# Tuning a helical minibinder against an archelosaur Ig-like protein

The starting design is a 64-residue minibinder that lays two helices against an Ig-like domain-containing protein from Archelosauria.

Target: MWMLPLWLWILFPGCVAVTGPRMVTGPEGGSVSVTCSYNWGYEMNGKFWCRKRSSVRCSDGFIIRTSGSEAKVQKGRFSIQDNHSLRVFTATMKNLTETDAGTYHCGVVINSWSDPRHAVEVIVSPAPRTATSTSCSWSA

Starting binder: SLAARMARRYLRLSERAQRRYDRLLRLIKRDPNGPKAARYRREAERAKARGWFYYRMKVFYANQ

Predicted complex (target, then binder):
Amino acid sequence: MWMLPLWLWILFPGCVAVTGPRMVTGPEGGSVSVTCSYNWGYEMNGKFWCRKRSSVRCSDGFIIRTSGSEAKVQKGRFSIQDNHSLRVFTATMKNLTETDAGTYHCGVVINSWSDPRHAVEVIVSPAPRTATSTSCSWSA
Amino acid sequence: SLAARMARRYLRLSERAQRRYDRLLRLIKRDPNGPKAARYRREAERAKARGWFYYRMKVFYANQ
């Protein structure tokens, strides 16, 4: 039973949670988008997308992050955009390759103590075959 | 029950703080680099802190 002193409740920001899908799949050469949600009060915080190193760390910092505004940020084949009204942000990875497969974090930038985050497994499926072969077999 | 009443009371307080935060957010978005934006951000942080404190109290009483 953990009983926190009442004065710590004033200093504690409360339950900060980032939620999203456990797994997303996108085709090689295509793209994948991950939408993660956050609690009210964090609209003006930056949002980030990174490759997981551990449950609490990114492997090489943030791949991409927002500034705290809703402006879409693009960095090469990566983009991220926040929606304050819905309290969701979407990270997109384009031109997927097999090396993009792995576990990533979506999260909220708060401070040096902890950035709440959600782990997302990205699966890269084989590129679709030509539409001629696939379309004929599926059009029943 | 008393716990249910306290939980409801704290929920209402949390929602009121959230509404103030939402209003401040809209003011900031109108002029994000304006002369009042820094003040509104500080006020929004205070409203956020109050709202999350009330929400934790709501959860505490809801689990009694």

On the binder's first helix, Q18, Y21, L25 and I28 line the target's W40–M44 loop, while D22 and K29 form salt bridges with target R87 and E70. On the second, K48 and W52 meet the same loop, and R56 lies against target W9 and F12.

Nothing here is measured in a lab: every structure and outcome comes from computation. Each variant is made from, and compared with, the best design so far, called the reference.

## 1. Y21L

Y21L is predicted to bind much worse. The binder's tyrosine rests against target W40, G41 and E43, hydrogen bonding to E43 and the G41 backbone. The variant cannot be placed reliably, probably because leucine offers neither a broad ring nor a polar group.

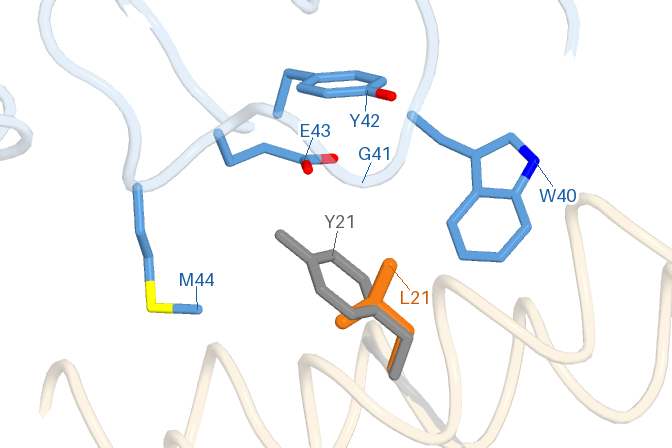
Y21L laid onto the reference pose by target W40–M44, with the old side chain gray, the new one orange and target residues blue. The close-ups each come from a single predicted structure, whose polar contacts are dashed; the description keeps to bonds found in a majority of the models.

## 2. Y21W

With Y21W, the modelled interaction gets stronger. Tryptophan keeps the tyrosine's packing and its hydrogen bond to target E43, and also reaches M44. The larger ring seems to outweigh two lost hydrogen bonds to the target backbone, from this position to G41 and from binder W52 to W40. This variant becomes the reference.

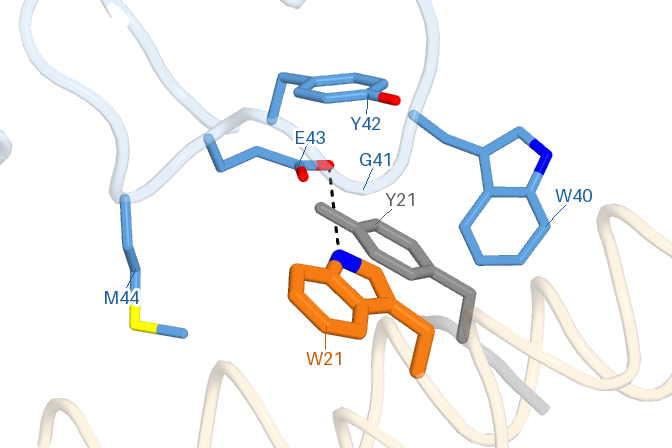
Y21W beside target residues W40 through M44.

## 3. K48E

K48E is expected to be a much weaker binder. The lysine, on helix 2, touches target G41 and Y42 and hydrogen bonds to the G41 backbone. Glutamate is shorter and oppositely charged, plausibly a poor match for backbone carbonyls, and the complex no longer has a dependable arrangement.

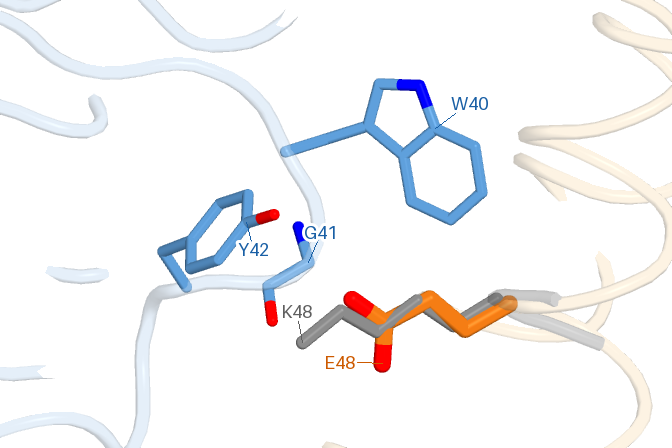
K48E overlaid on the reference pose near target W40, G41 and Y42.

## 4. L25Y

The L25Y variant is predicted to bind worse. Leucine sits against target E43 and M44, whereas tyrosine keeps M44, leaves E43 and hydrogen bonds to H84. Binder K29 loses its own bond to H84, so the new contact may simply displace a useful one.

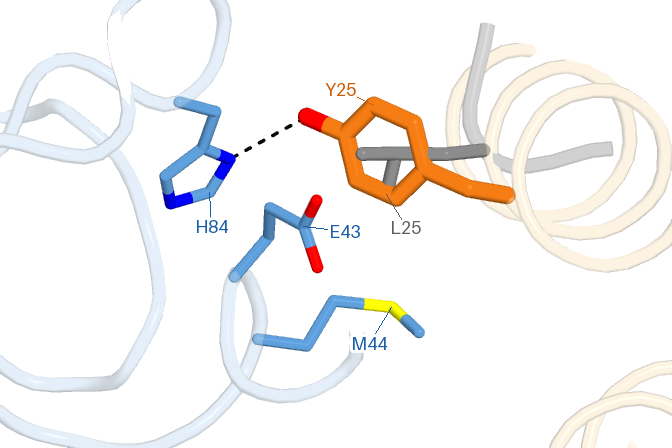
L25Y with target E43, M44 and H84.

## 5. R56G

R56G is expected to be a stronger binder. Arginine lies against target W9 and F12, while glycine only grazes F12. Binder W52 regains its hydrogen bond to the target's W40 backbone and adds contact with G41, although W52 loses target C15 and binder K48 loses target Y42.

Removing the long side chain may let helix 2 settle better against the loop. The reference now carries Y21W and R56G.

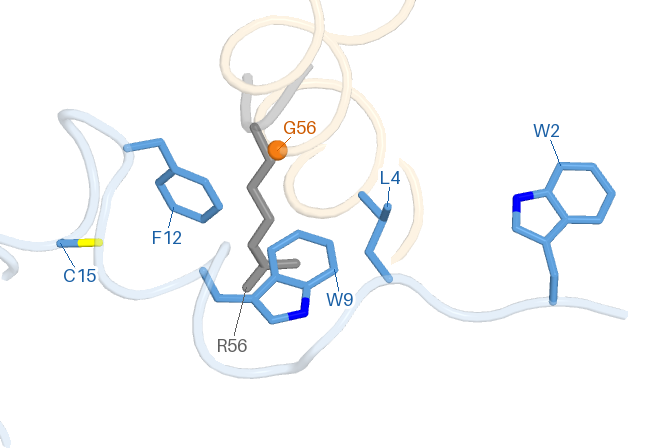
R56G among target W2, L4, W9, F12 and C15.

## 6. K29D

The modelled interaction gets much weaker with K29D. Lysine forms a salt bridge with target E70 and a hydrogen bond with H84, but aspartate holds no lasting contact. It is probably too short to reach, and its charge would repel E70.

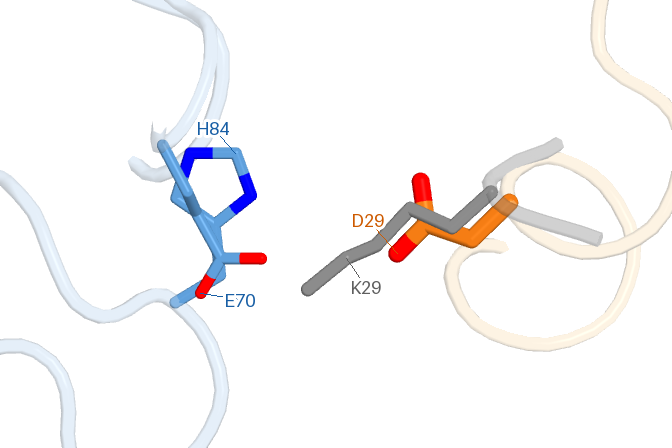
K29D with target E70 and H84.

## 7. G51Y

G51Y is predicted to bind far worse. This helix 2 glycine just brushes target W40, and with tyrosine there the binder's placement becomes uncertain. A likely reading is that the missing side chain leaves room for the target's ring.

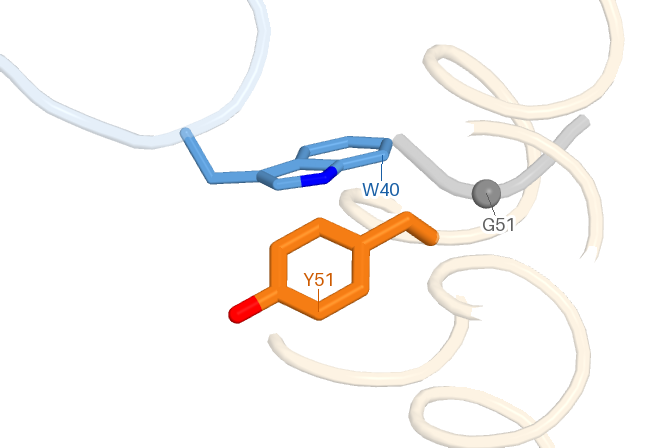
G51Y next to target W40.

## 8. A47V

A47V leaves predicted binding about the same. Alanine and valine both only skim target W40, so this spot appears to tolerate a little extra bulk. Binder W52 trades target G41 and Y42 for N39, with no net effect. The reference keeps alanine.

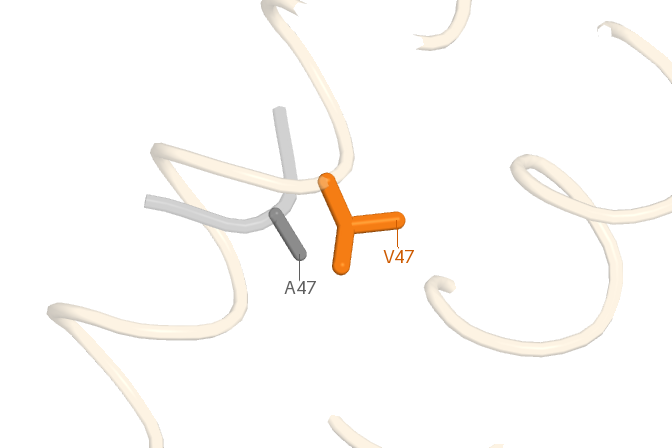
A47V, with no target residue close enough to draw.

## 9. V59S

With V59S, the modelled interaction is essentially unchanged. Serine gives up valine's marginal contact with target P13, which apparently contributes little. Binder Q18 also loses a hydrogen bond it makes to target W40 in the reference, at no evident cost. Valine stays.

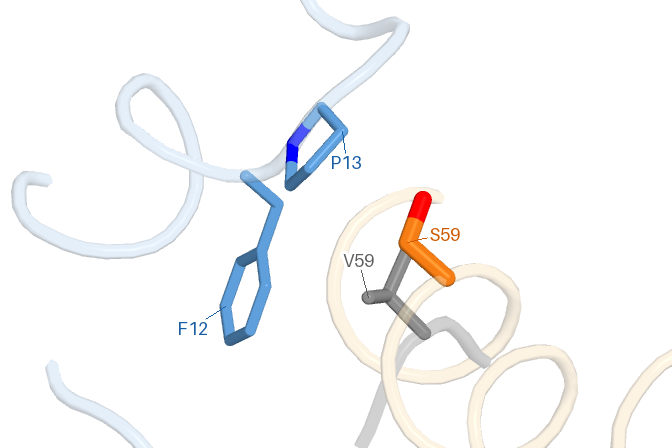
V59S near target F12 and P13.

## 10. D22P

D22P is expected to be a weaker binder. Aspartate sits close to the like charge of target E43 but forms a salt bridge with R87. Proline makes no persistent contact, and the binder shifts. The lost bridge and proline's tendency to distort helices could each be responsible.

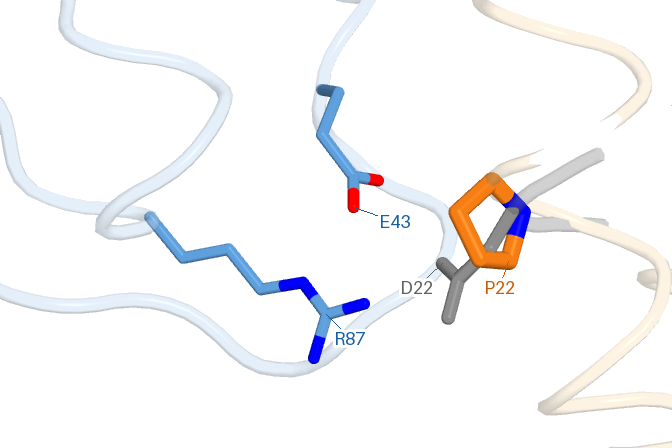
D22P with target E43 and R87.

## 11. W21V

W21V makes the modelled interaction much weaker. The binder's tryptophan spans target W40, G41, E43 and M44 and hydrogen bonds to E43. Valine, like leucine earlier, yields no trustworthy complex, suggesting that this position needs a large ring that can donate a hydrogen bond.

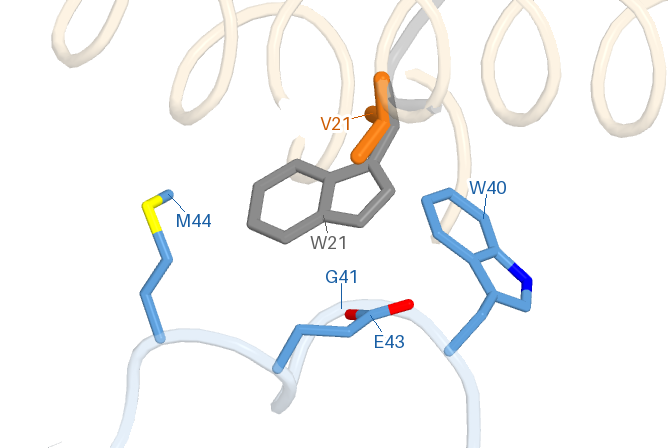
W21V placed on the reference pose by target W40, G41, E43 and M44.

## 12. Q18L

Q18L is predicted to bind much worse. Glutamine both leans on target W40 and hydrogen bonds to it, and with leucine the docking is unresolved. Since V59S loses that bond harmlessly, the bond alone is an unlikely explanation; leucine's branched, nonpolar shape may fit poorly.

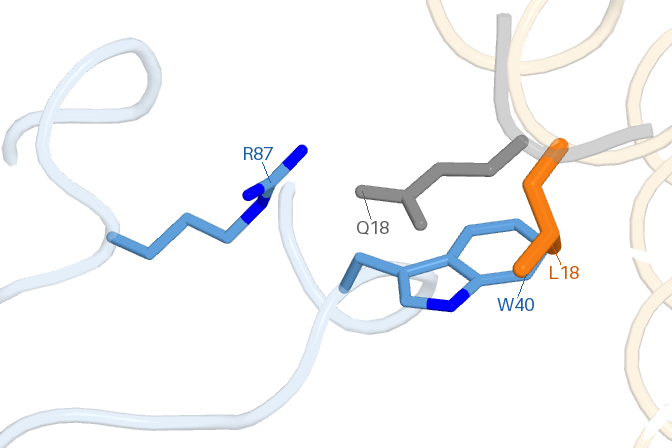
Q18L superimposed on the reference pose near target W40 and R87.

## 13. K48F

The K48F variant is expected to be a far weaker binder. Phenylalanine still touches target G41 but cannot make lysine's backbone hydrogen bond. The binder moves, and its W52 slips from target G41 and Y42 to N39. Together with K48E, this suggests a preference for a flexible, positively charged side chain.

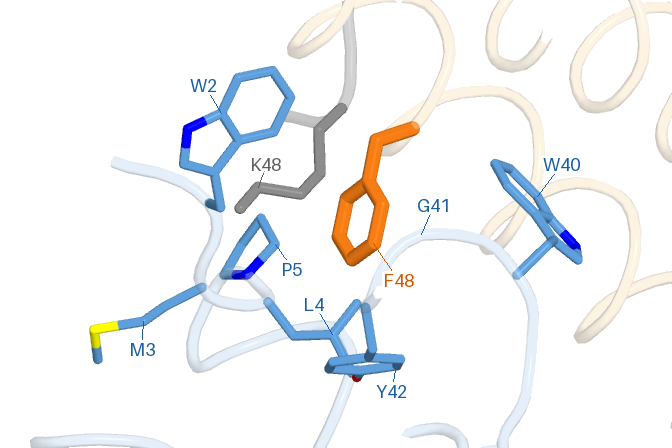
K48F with target W2–P5 and W40–Y42.

## 14. M57F

M57F is predicted to bind about as well as the reference. Neither side chain keeps in contact with the target, which fits the neutral result, even though the binder's Q18 bond to target W40 and its W52 contact with target G41 drop out. Methionine is retained.

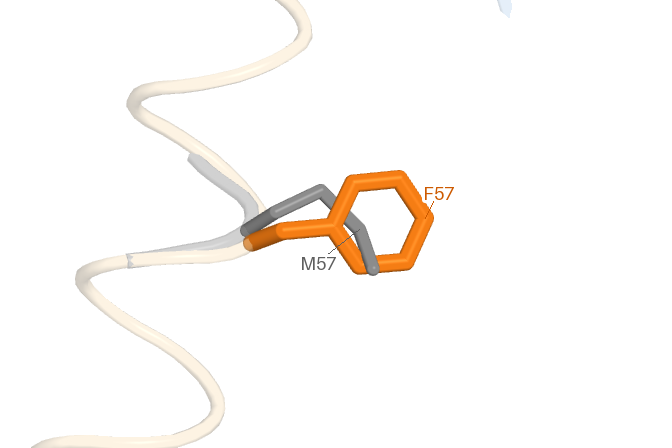
M57F with the old binder laid onto the new pose and no target residue near enough to show.

## 15. L25H

The modelled interaction gets weaker with L25H. Histidine keeps leucine's contacts with target E43 and M44 and adds H84, but binder K29 again loses its hydrogen bond to H84. Both rings tried here seem to intrude on the lysine's partner.

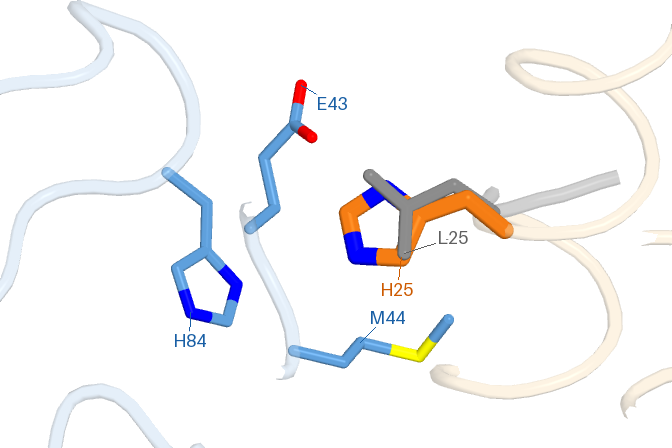
L25H alongside target E43, M44 and H84.

## 16. Y55W

Y55W makes no real difference to predicted binding. Tyrosine, on helix 2, rests on target P13, and the larger tryptophan touches it only lightly. That contact seems to matter little, and the reference is unchanged.

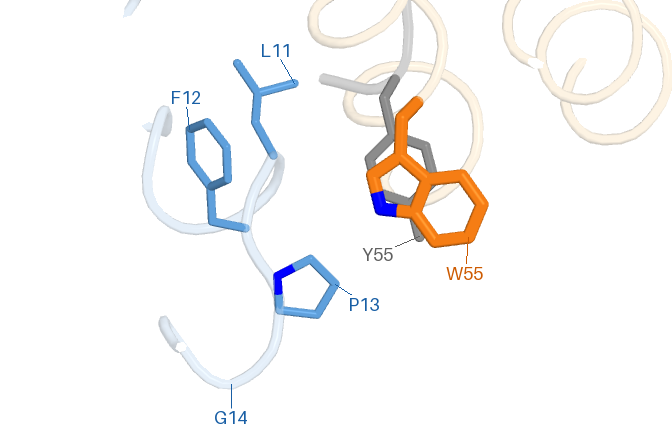
Y55W beside target L11 through G14.

## 17. Q18Y

Q18Y is expected to be a much weaker binder. It replaces the glutamine against target W40 with a bulky ring, and no reliable placement emerges. Tyrosine can hydrogen bond yet fares as poorly as leucine, so glutamine's slender shape may matter along with its polarity.

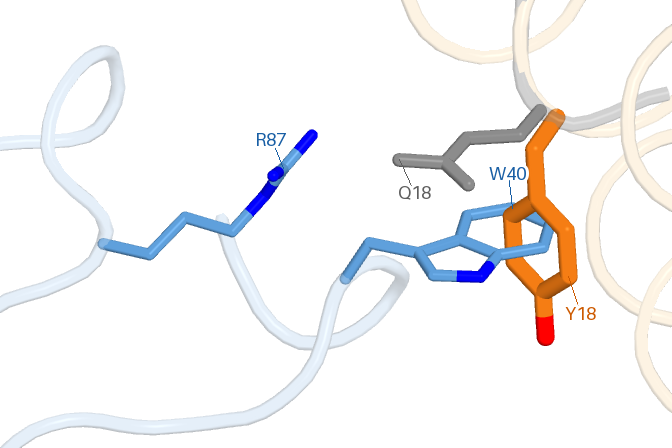
Q18Y set onto the reference pose near target W40 and R87.

## 18. Y55D

Y55D is predicted to bind better. Aspartate abandons tyrosine's contact with target P13 and hydrogen bonds to target W40 instead. Meanwhile, binder Q18 and K48 lose their hydrogen bonds to target W40 and G41. A charged acceptor may be the better partner for W40, though the contacts alone do not settle this. The mutation is kept.

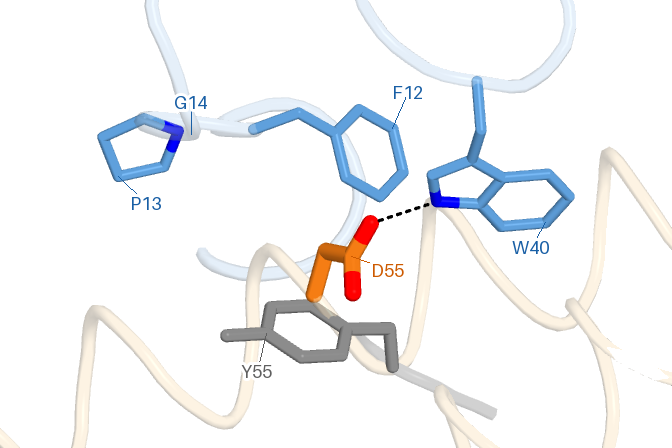
Y55D with target F12, P13, G14 and W40.

## The final design and what this target wants

The best design combines Y21W, R56G and Y55D. It has a confidently modelled interface and is expected to be a much stronger binder than the starting design.

Final binder: SLAARMARRYLRLSERAQRRWDRLLRLIKRDPNGPKAARYRREAERAKARGWFYDGMKVFYANQ

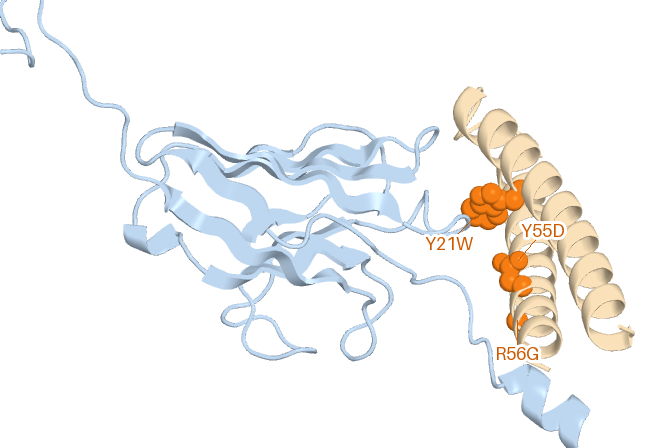
The final complex, with the target pale blue, the binder pale orange and side chains that differ from the start as orange spheres.

The predictions favor a binder that grips the target's W40–M44 loop with both helices. On helix 1, that means a large, hydrogen-bonding aromatic at 21, with tryptophan the best tried, and a slim, polar glutamine at 18. Leucine at 25 covers target M44, alongside binder I28. Lysine at 29 pairs with target E70 and H84, and aspartate at 22 pairs with target R87.

On helix 2, they favor lysine at 48, glycine at 51 and 56, and aspartate at 55 as a partner for target W40. Binder W52 lies across target W40–Y42 and binder F60 touches target L8, but neither is tested by mutation. Positions 47, 57 and 59 tolerate the one change tried at each.

For predicted binding, avoid aliphatic residues at 21, leucine or tyrosine at 18, proline at 22, rings at 25, 48 or 51, and acidic replacements for the lysines at 29 and 48.